Engineer: How does a small binder hold a site that mixes greasy strand surfaces, exposed backbone and a cluster of acidic side chains? The target is a DUF1934 domain-containing protein from Vallitalea, possibly just one domain of it, and the minibinder has 64 residues.

Target: MTKDVIVKVKGVQTDMFETDEIELVTTGKYVDKNNKVYITYVDSTIDGDKETKTTVKLEENQISILRFGAVNSHMVFEKDKTHITHYETPYGVFEINTYTKKINVETGNDYMEINVAYDLSINHMSMGVNTFTISINSAKSDRVILMDDKSVEVQNEELS

Starting binder: GLSPLEILEILREQLIELMEMMRSGEDTEEVRELYEELRGRYIEVKDYFSDIFFPSSGRRRRSN

Analyst: Every structure and effect here is predicted, and none rests on a binding measurement. The binder starts with two helices that lie against the target's Phe17, Tyr91, Phe94, Ile122 and Met125. A loop then crosses the target's strands, and a short, arginine-rich strand pairs with its backbone near the acidic Glu18 and Asp20.

Engineer: What happens with Gly58 to Val, in the binder's loop?

Analyst: The mutant ranks better and becomes the running best. Glycine only grazes the target's Ile22 and Glu23, whereas valine rests against target Asp43, Thr52 and Val71 and makes a backbone hydrogen bond to Asp43. Added packing and a less flexible loop probably both help.

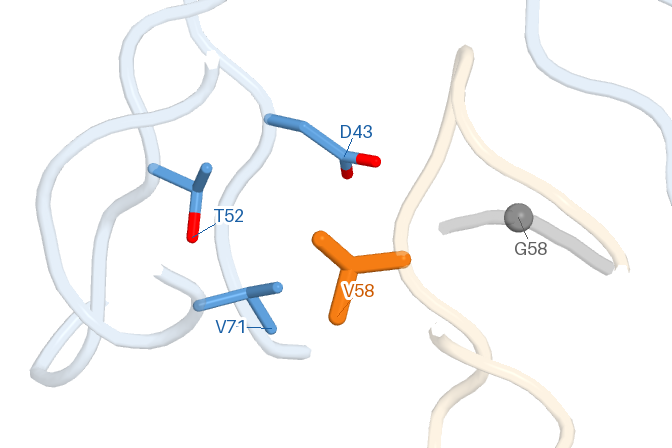
Gly58 to Val near target Asp43, Thr52 and Val71, with the old binder laid onto the new pose; close-ups show the old side chain gray, the new one orange and target residues blue. In every panel, a dashed line is a polar contact in that particular model; the discussion ignores those that don't recur across predictions.

Engineer: And Arg62 to Met, in the binder's strand?

Analyst: It ranks worse. Neither side chain holds a steady target contact in this comparison, so direct contacts don't explain the drop. Removing a positive charge near an acidic patch may matter.

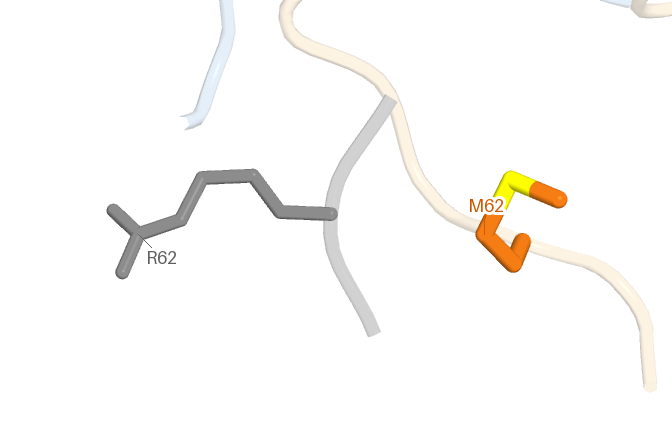
Arg62 to Met, with the old binder laid onto the new pose and no target residue near enough to draw.

Engineer: What about Ser57 to Lys, in the loop?

Analyst: The ranking is about the same, so serine stays. Serine touches the target's Leu24 and makes a backbone hydrogen bond to its Arg67. Lysine loses that bond but lies along target Ile22, Glu23 and Leu24, perhaps an even trade.

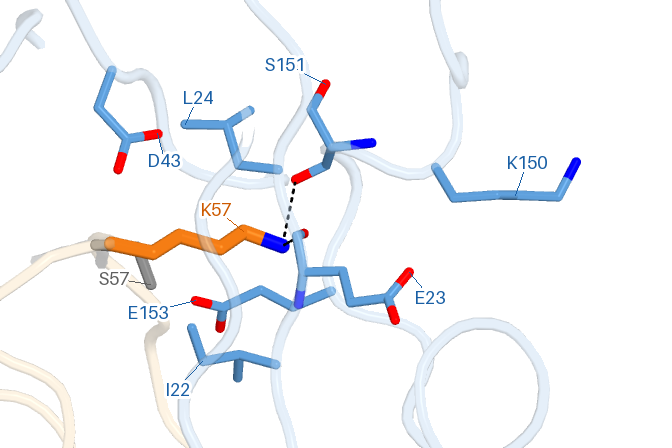
Ser57 to Lys, with target residues including Ile22, Glu23, Leu24 and Asp43.

Engineer: How does Pro4 to Ile fare, at the start of the first helix?

Analyst: That one ranks worse. Proline sits against the target's Tyr91, while isoleucine only brushes target Phe94, and the binder's Ser3 loses Tyr91 too. Proline's rigid ring suits a helix's first turn and may position this end of the binder.

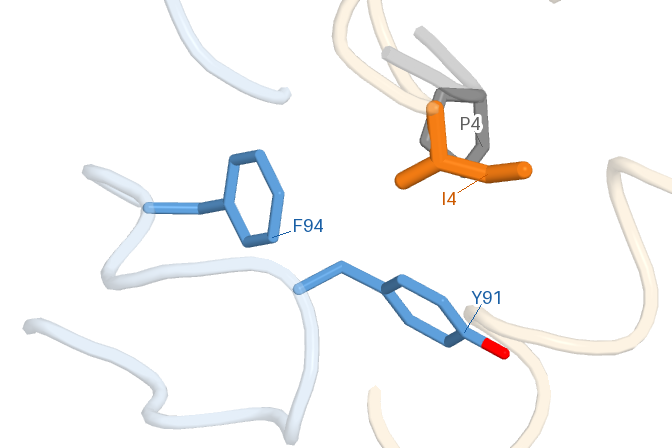
Pro4 to Ile, with target Tyr91 and Phe94.

Engineer: Suppose Leu5 to Asn and Ile52 to Met come together, one in each helix?

Analyst: The pair ranks far worse. Leucine's contacts with target Ile122, Asn123 and Met125 give way to asparagine touching only Phe94. Methionine keeps isoleucine's contacts with target Tyr87, Ile96 and Ile122, but exchanges Leu120 for Phe94. A polar amide on a greasy patch is suspect, though this mutant can't separate the two mutations.

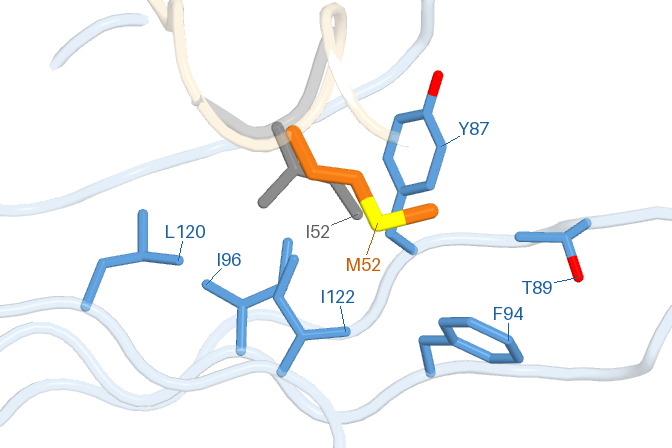
Ile52 to Met, with target Tyr87, Thr89, Phe94, Ile96, Leu120 and Ile122.

Engineer: What does Ser57 to Phe do?

Analyst: It ranks worse. The ring reaches the target's Val9, Lys10, Ile22, Glu23 and Leu24, and the backbone bond to target Arg67 survives, so the contacts offer no clear cause. Since flexible lysine is tolerated, a rigid ring may be harder for the loop to accommodate.

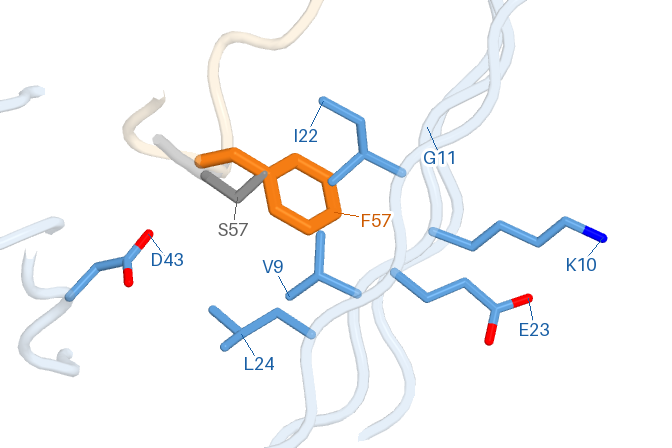
Ser57 to Phe, with target residues including Val9, Lys10, Ile22, Glu23 and Leu24.

Engineer: And Arg59 to Glu, further along the loop?

Analyst: Reversing the charge ranks worse. Arginine forms a salt bridge with target Asp20, hydrogen-bonds to the backbone of Glu21 and leans on Ile22. Glutamate hardly reaches target Glu23 and Ile46, and the acidic surface probably repels it. The binder's Arg60 takes over the bridge, apparently without making up the loss.

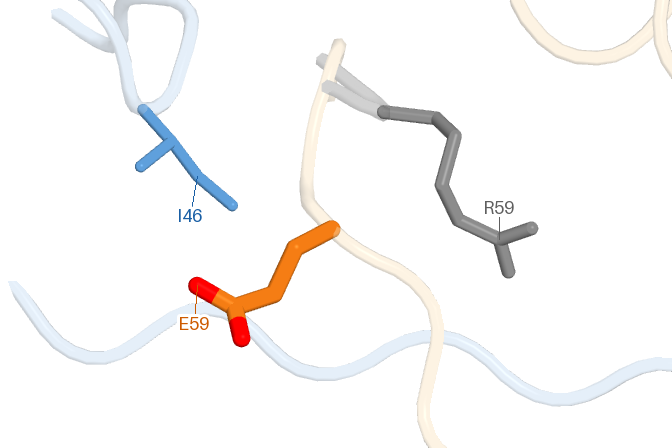
Arg59 to Glu near target Ile46, with the old binder laid onto the new pose.

Engineer: What comes of Met19 to Ile, in the first helix?

Analyst: The ranking is essentially unchanged, and methionine stays. It touches the target's Met16 and Phe17, while isoleucine keeps only Phe17. The Met16 contact seems to be worth little.

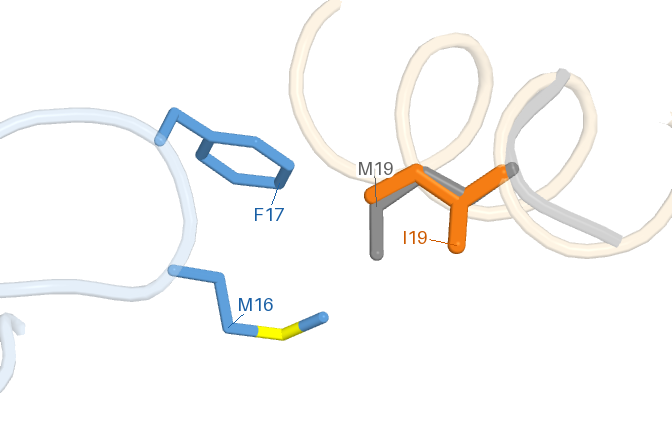
Met19 to Ile, with target Met16 and Phe17.

Engineer: How about Phe49 to Tyr with Asp51 to Glu, both in the second helix?

Analyst: Together they rank far worse. Phenylalanine nestles against target Phe94 and Ile122, whereas tyrosine only skims Tyr87 and Thr89. Glutamate keeps aspartate's contact with target Val71 but loses its backbone bond to Arg67. A hydroxyl may be unwelcome in the greasy patch, but either mutation could be responsible.

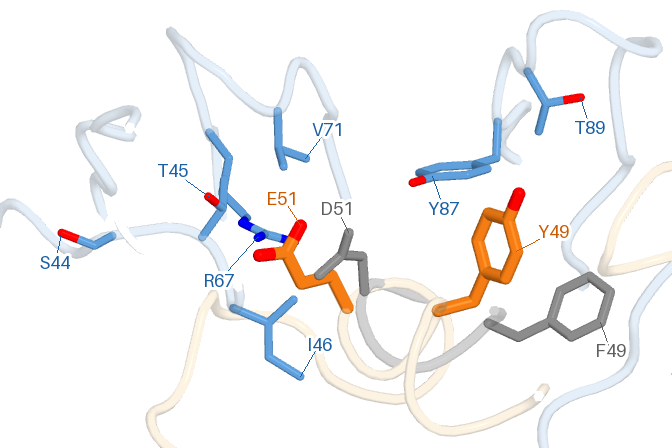
Phe49 to Tyr and Asp51 to Glu, with target residues including Arg67, Val71, Tyr87 and Thr89.

Engineer: And Ile52 to Tyr with Val58 to Tyr?

Analyst: This mutant ranks worse. At binder position 52, tyrosine keeps target Tyr87 and Ile96 but trades Leu120 and Ile122 for Ser73 and Phe94. At 58, it touches target Leu24 and gives up valine's packing and backbone bond. The rings may be too bulky, though their separate effects are unknown.

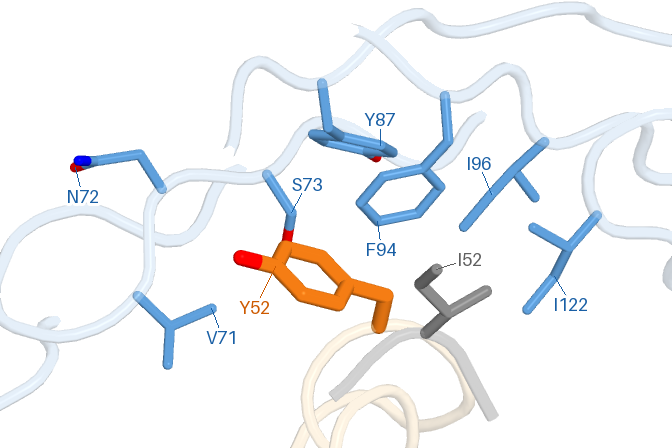
Ile52 to Tyr, with target residues including Ser73, Tyr87, Phe94, Ile96 and Ile122.

Engineer: What about Leu5 to Lys?

Analyst: Lysine ranks far worse. Of leucine's partners on the target, it keeps Asn123 and loses Ile122 and Met125. The likely reason is that a charged side chain prefers water to these nonpolar residues.

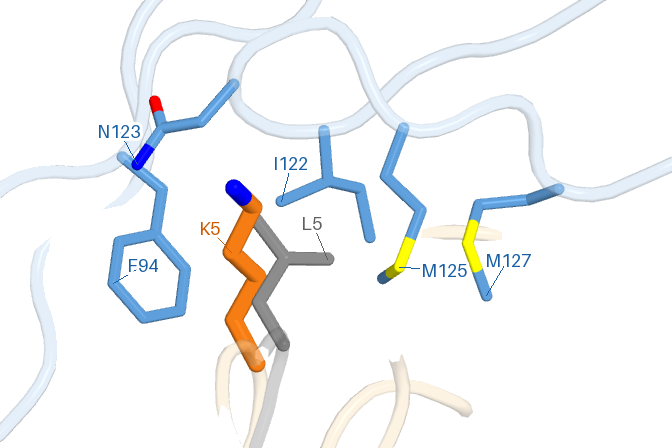
Leu5 to Lys, with target Phe94, Ile122, Asn123, Met125 and Met127.

Engineer: And Pro4 to Met?

Analyst: It ranks far worse. Methionine still touches the target's Tyr91, but the binder's Ser3 loses that contact, as it does with isoleucine. This suggests that proline's backbone geometry matters more than simply having something greasy here.

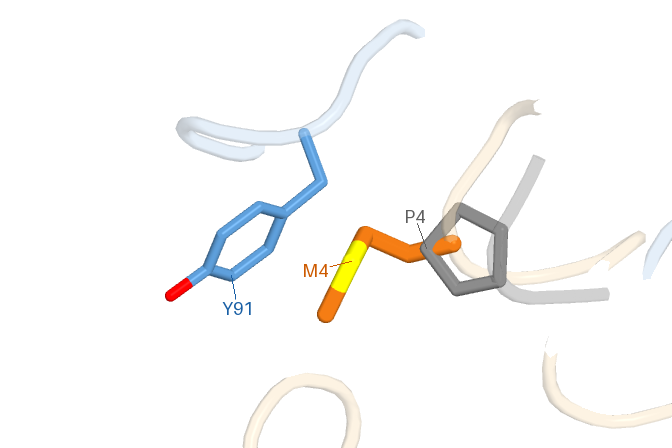
Pro4 to Met, with target Tyr91.

Engineer: What happens with Ser56 to Ala, in the loop?

Analyst: Alanine ranks better, and this mutant, which also carries Val58, is the new running best. Both residues touch target Val9 and Ile134 and make a backbone bond to Tyr41. With those contacts unchanged, the gain may come from no longer burying a hydroxyl among nonpolar side chains.

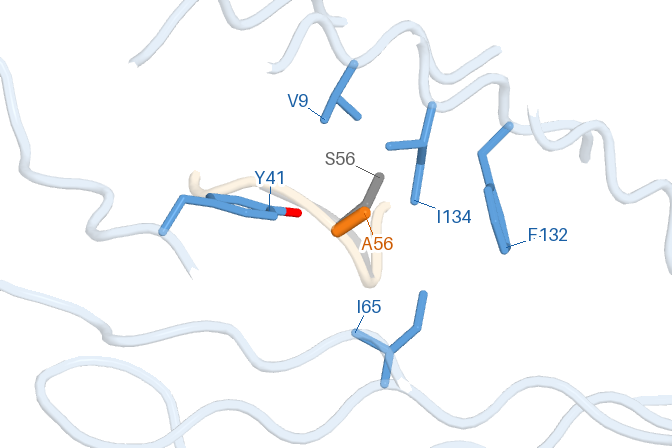
Ser56 to Ala, with target Val9, Tyr41, Ile65, Phe132 and Ile134.

Engineer: How does Leu5 to Asn do on its own?

Analyst: It ranks far worse. Leucine now spans target Phe94, Ile122, Asn123 and Met125, and asparagine retains only Phe94. This mutation is therefore enough for a large drop without Ile52 to Met. As with lysine, lost hydrophobic packing is the probable cause.

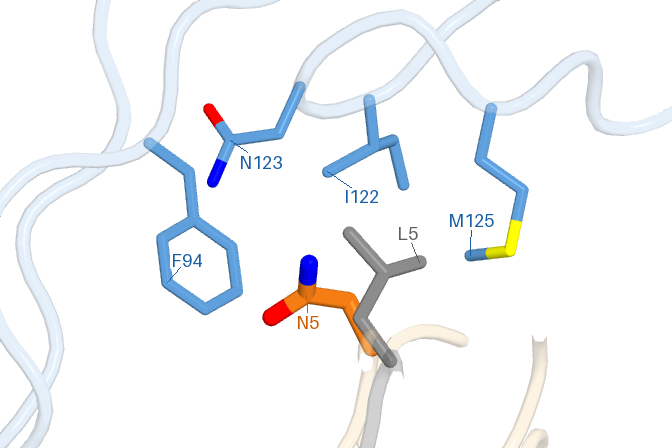
Leu5 to Asn, with target Phe94, Ile122, Asn123 and Met125.

Engineer: And Arg59 to Glu, now with Ala56 in place?

Analyst: Here it ranks far worse. Arginine's salt bridge to target Asp20 and its contact with Ile22 disappear, and glutamate makes only glancing contact with target Glu21, Ile22 and Glu23. Both backgrounds point to a cost for negative charge beside this acidic strand.

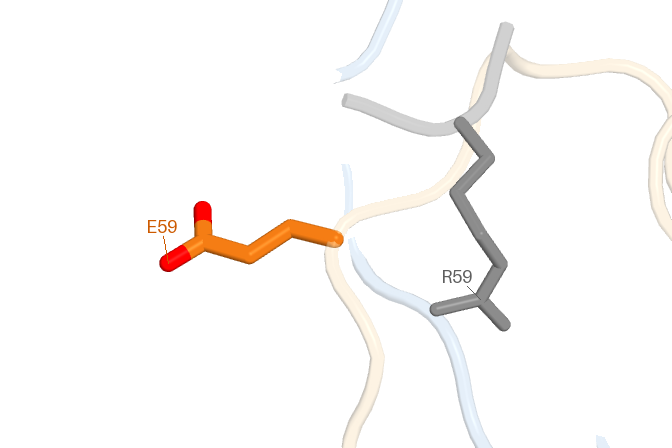
Arg59 to Glu, with the old binder laid onto the new pose and no target residue within drawing range.

Engineer: What does Met19 to Gln do?

Analyst: The mutant ranks about level, so it isn't kept. Glutamine loosens methionine's hold on target Met16 and Phe17 to a light touch. With isoleucine also neutral, this position appears to contribute little.

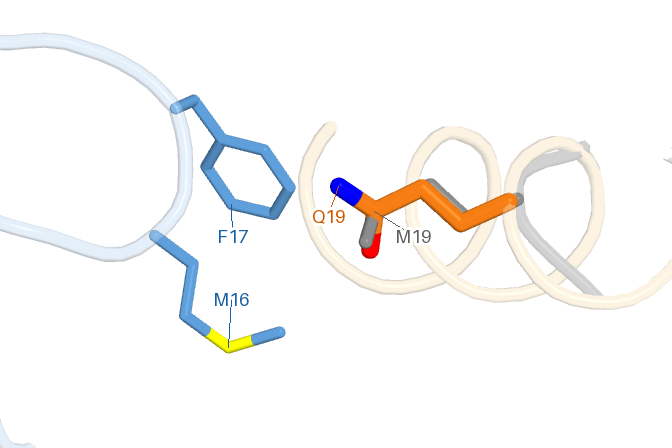
Met19 to Gln, with target Met16 and Phe17.

Engineer: What about Arg12 to Gln in the first helix, with Tyr42 to Asn in the second?

Analyst: The pair ranks better and becomes the running best. Glutamine keeps arginine's contact with target Met125, leaves Phe17, and hydrogen-bonds to the backbone of Asn123 instead of Ser126. Asparagine preserves tyrosine's hydrogen bond to target Asp15 and its contact with Phe17.

The pose also shifts: the binder's Leu8 settles onto target Phe94, Ile122 and Met125, while its Leu5 lets go of Ile122, Asn123 and Met125. Smaller side chains may let the helices reseat, but neither mutation can be credited alone.

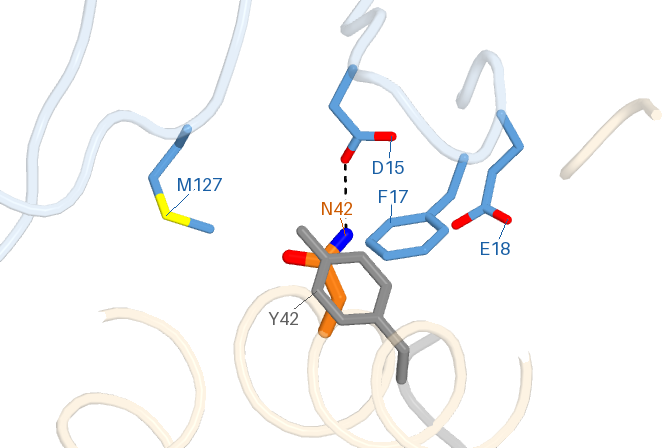
Tyr42 to Asn, with target Asp15, Phe17, Glu18 and Met127.

Engineer: And Tyr48 to Leu with Phe53 to Thr, in the second helix?

Analyst: That combination ranks far worse. Leucine keeps target Tyr91 but loses Thr89. Threonine gains a hydrogen bond to target Gln13 and retains the backbone bond to Tyr118, yet loses phenylalanine's packing against Leu120 and Met127. The pose moves too. Lost aromatic surface is a plausible cause, with each mutation's share unresolved.

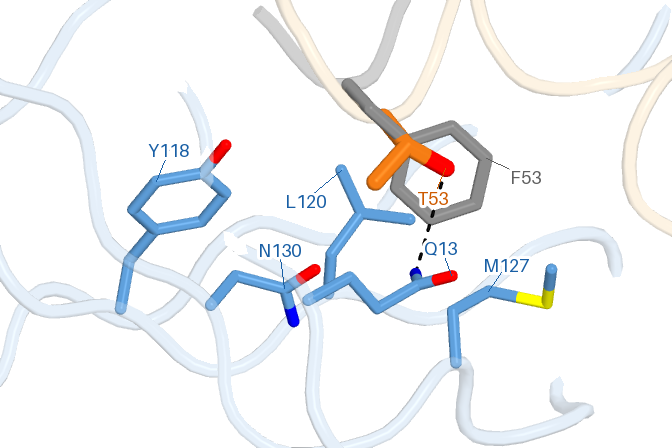
Phe53 to Thr, with target Gln13, Tyr118, Leu120, Met127 and Asn130.

Engineer: Which design comes out best overall?

Analyst: The one carrying Gly58 to Val, Ser56 to Ala, Arg12 to Gln and Tyr42 to Asn. It ranks far better than the start, and its interface is predicted with confidence.

Final binder: GLSPLEILEILQEQLIELMEMMRSGEDTEEVRELYEELRGRNIEVKDYFSDIFFPASVRRRRSN

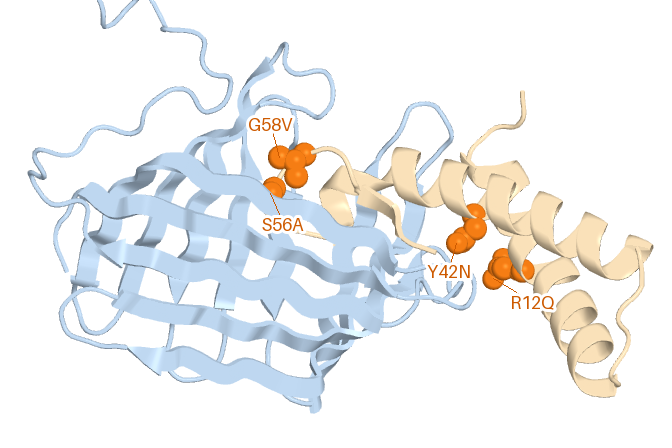
The final complex, with the target pale blue, the binder pale orange and the side chains that differ from the start as orange spheres.

Engineer: So what does this target want from a binder?

Analyst: The predictions favor nonpolar cover for the target's Tyr87, Phe94, Ile96, Leu120, Ile122 and Met125, supplied by the binder's Leu5, Leu8, Phe49, Ile52 and Phe53. The binder's Pro4 and Tyr48 rest against target Tyr91. Pro4 and Leu5 have direct support from single mutations, while the case for Tyr48, Phe49, Ile52 and Phe53 rests on pairs.

In the binder's loop, they favor compact nonpolar residues, Ala56 and Val58, which finish against target Val9, Ile22 and Leu24. The smaller polar Gln12 and Asn42 are favored as a pair, and binder position 19 is tolerant.

Positive charge suits the target's acidic Asp15, Glu18 and Asp20. In the final pose, the binder's Lys46, Arg60 and Arg62 form salt bridges there, while its Arg61 and Ser63 pair with the target's backbone.

In the binder, the predictions argue against replacing Pro4, putting a polar or charged residue at 5, a bulky ring at 57 or an acid at 59, and removing the charge at 62.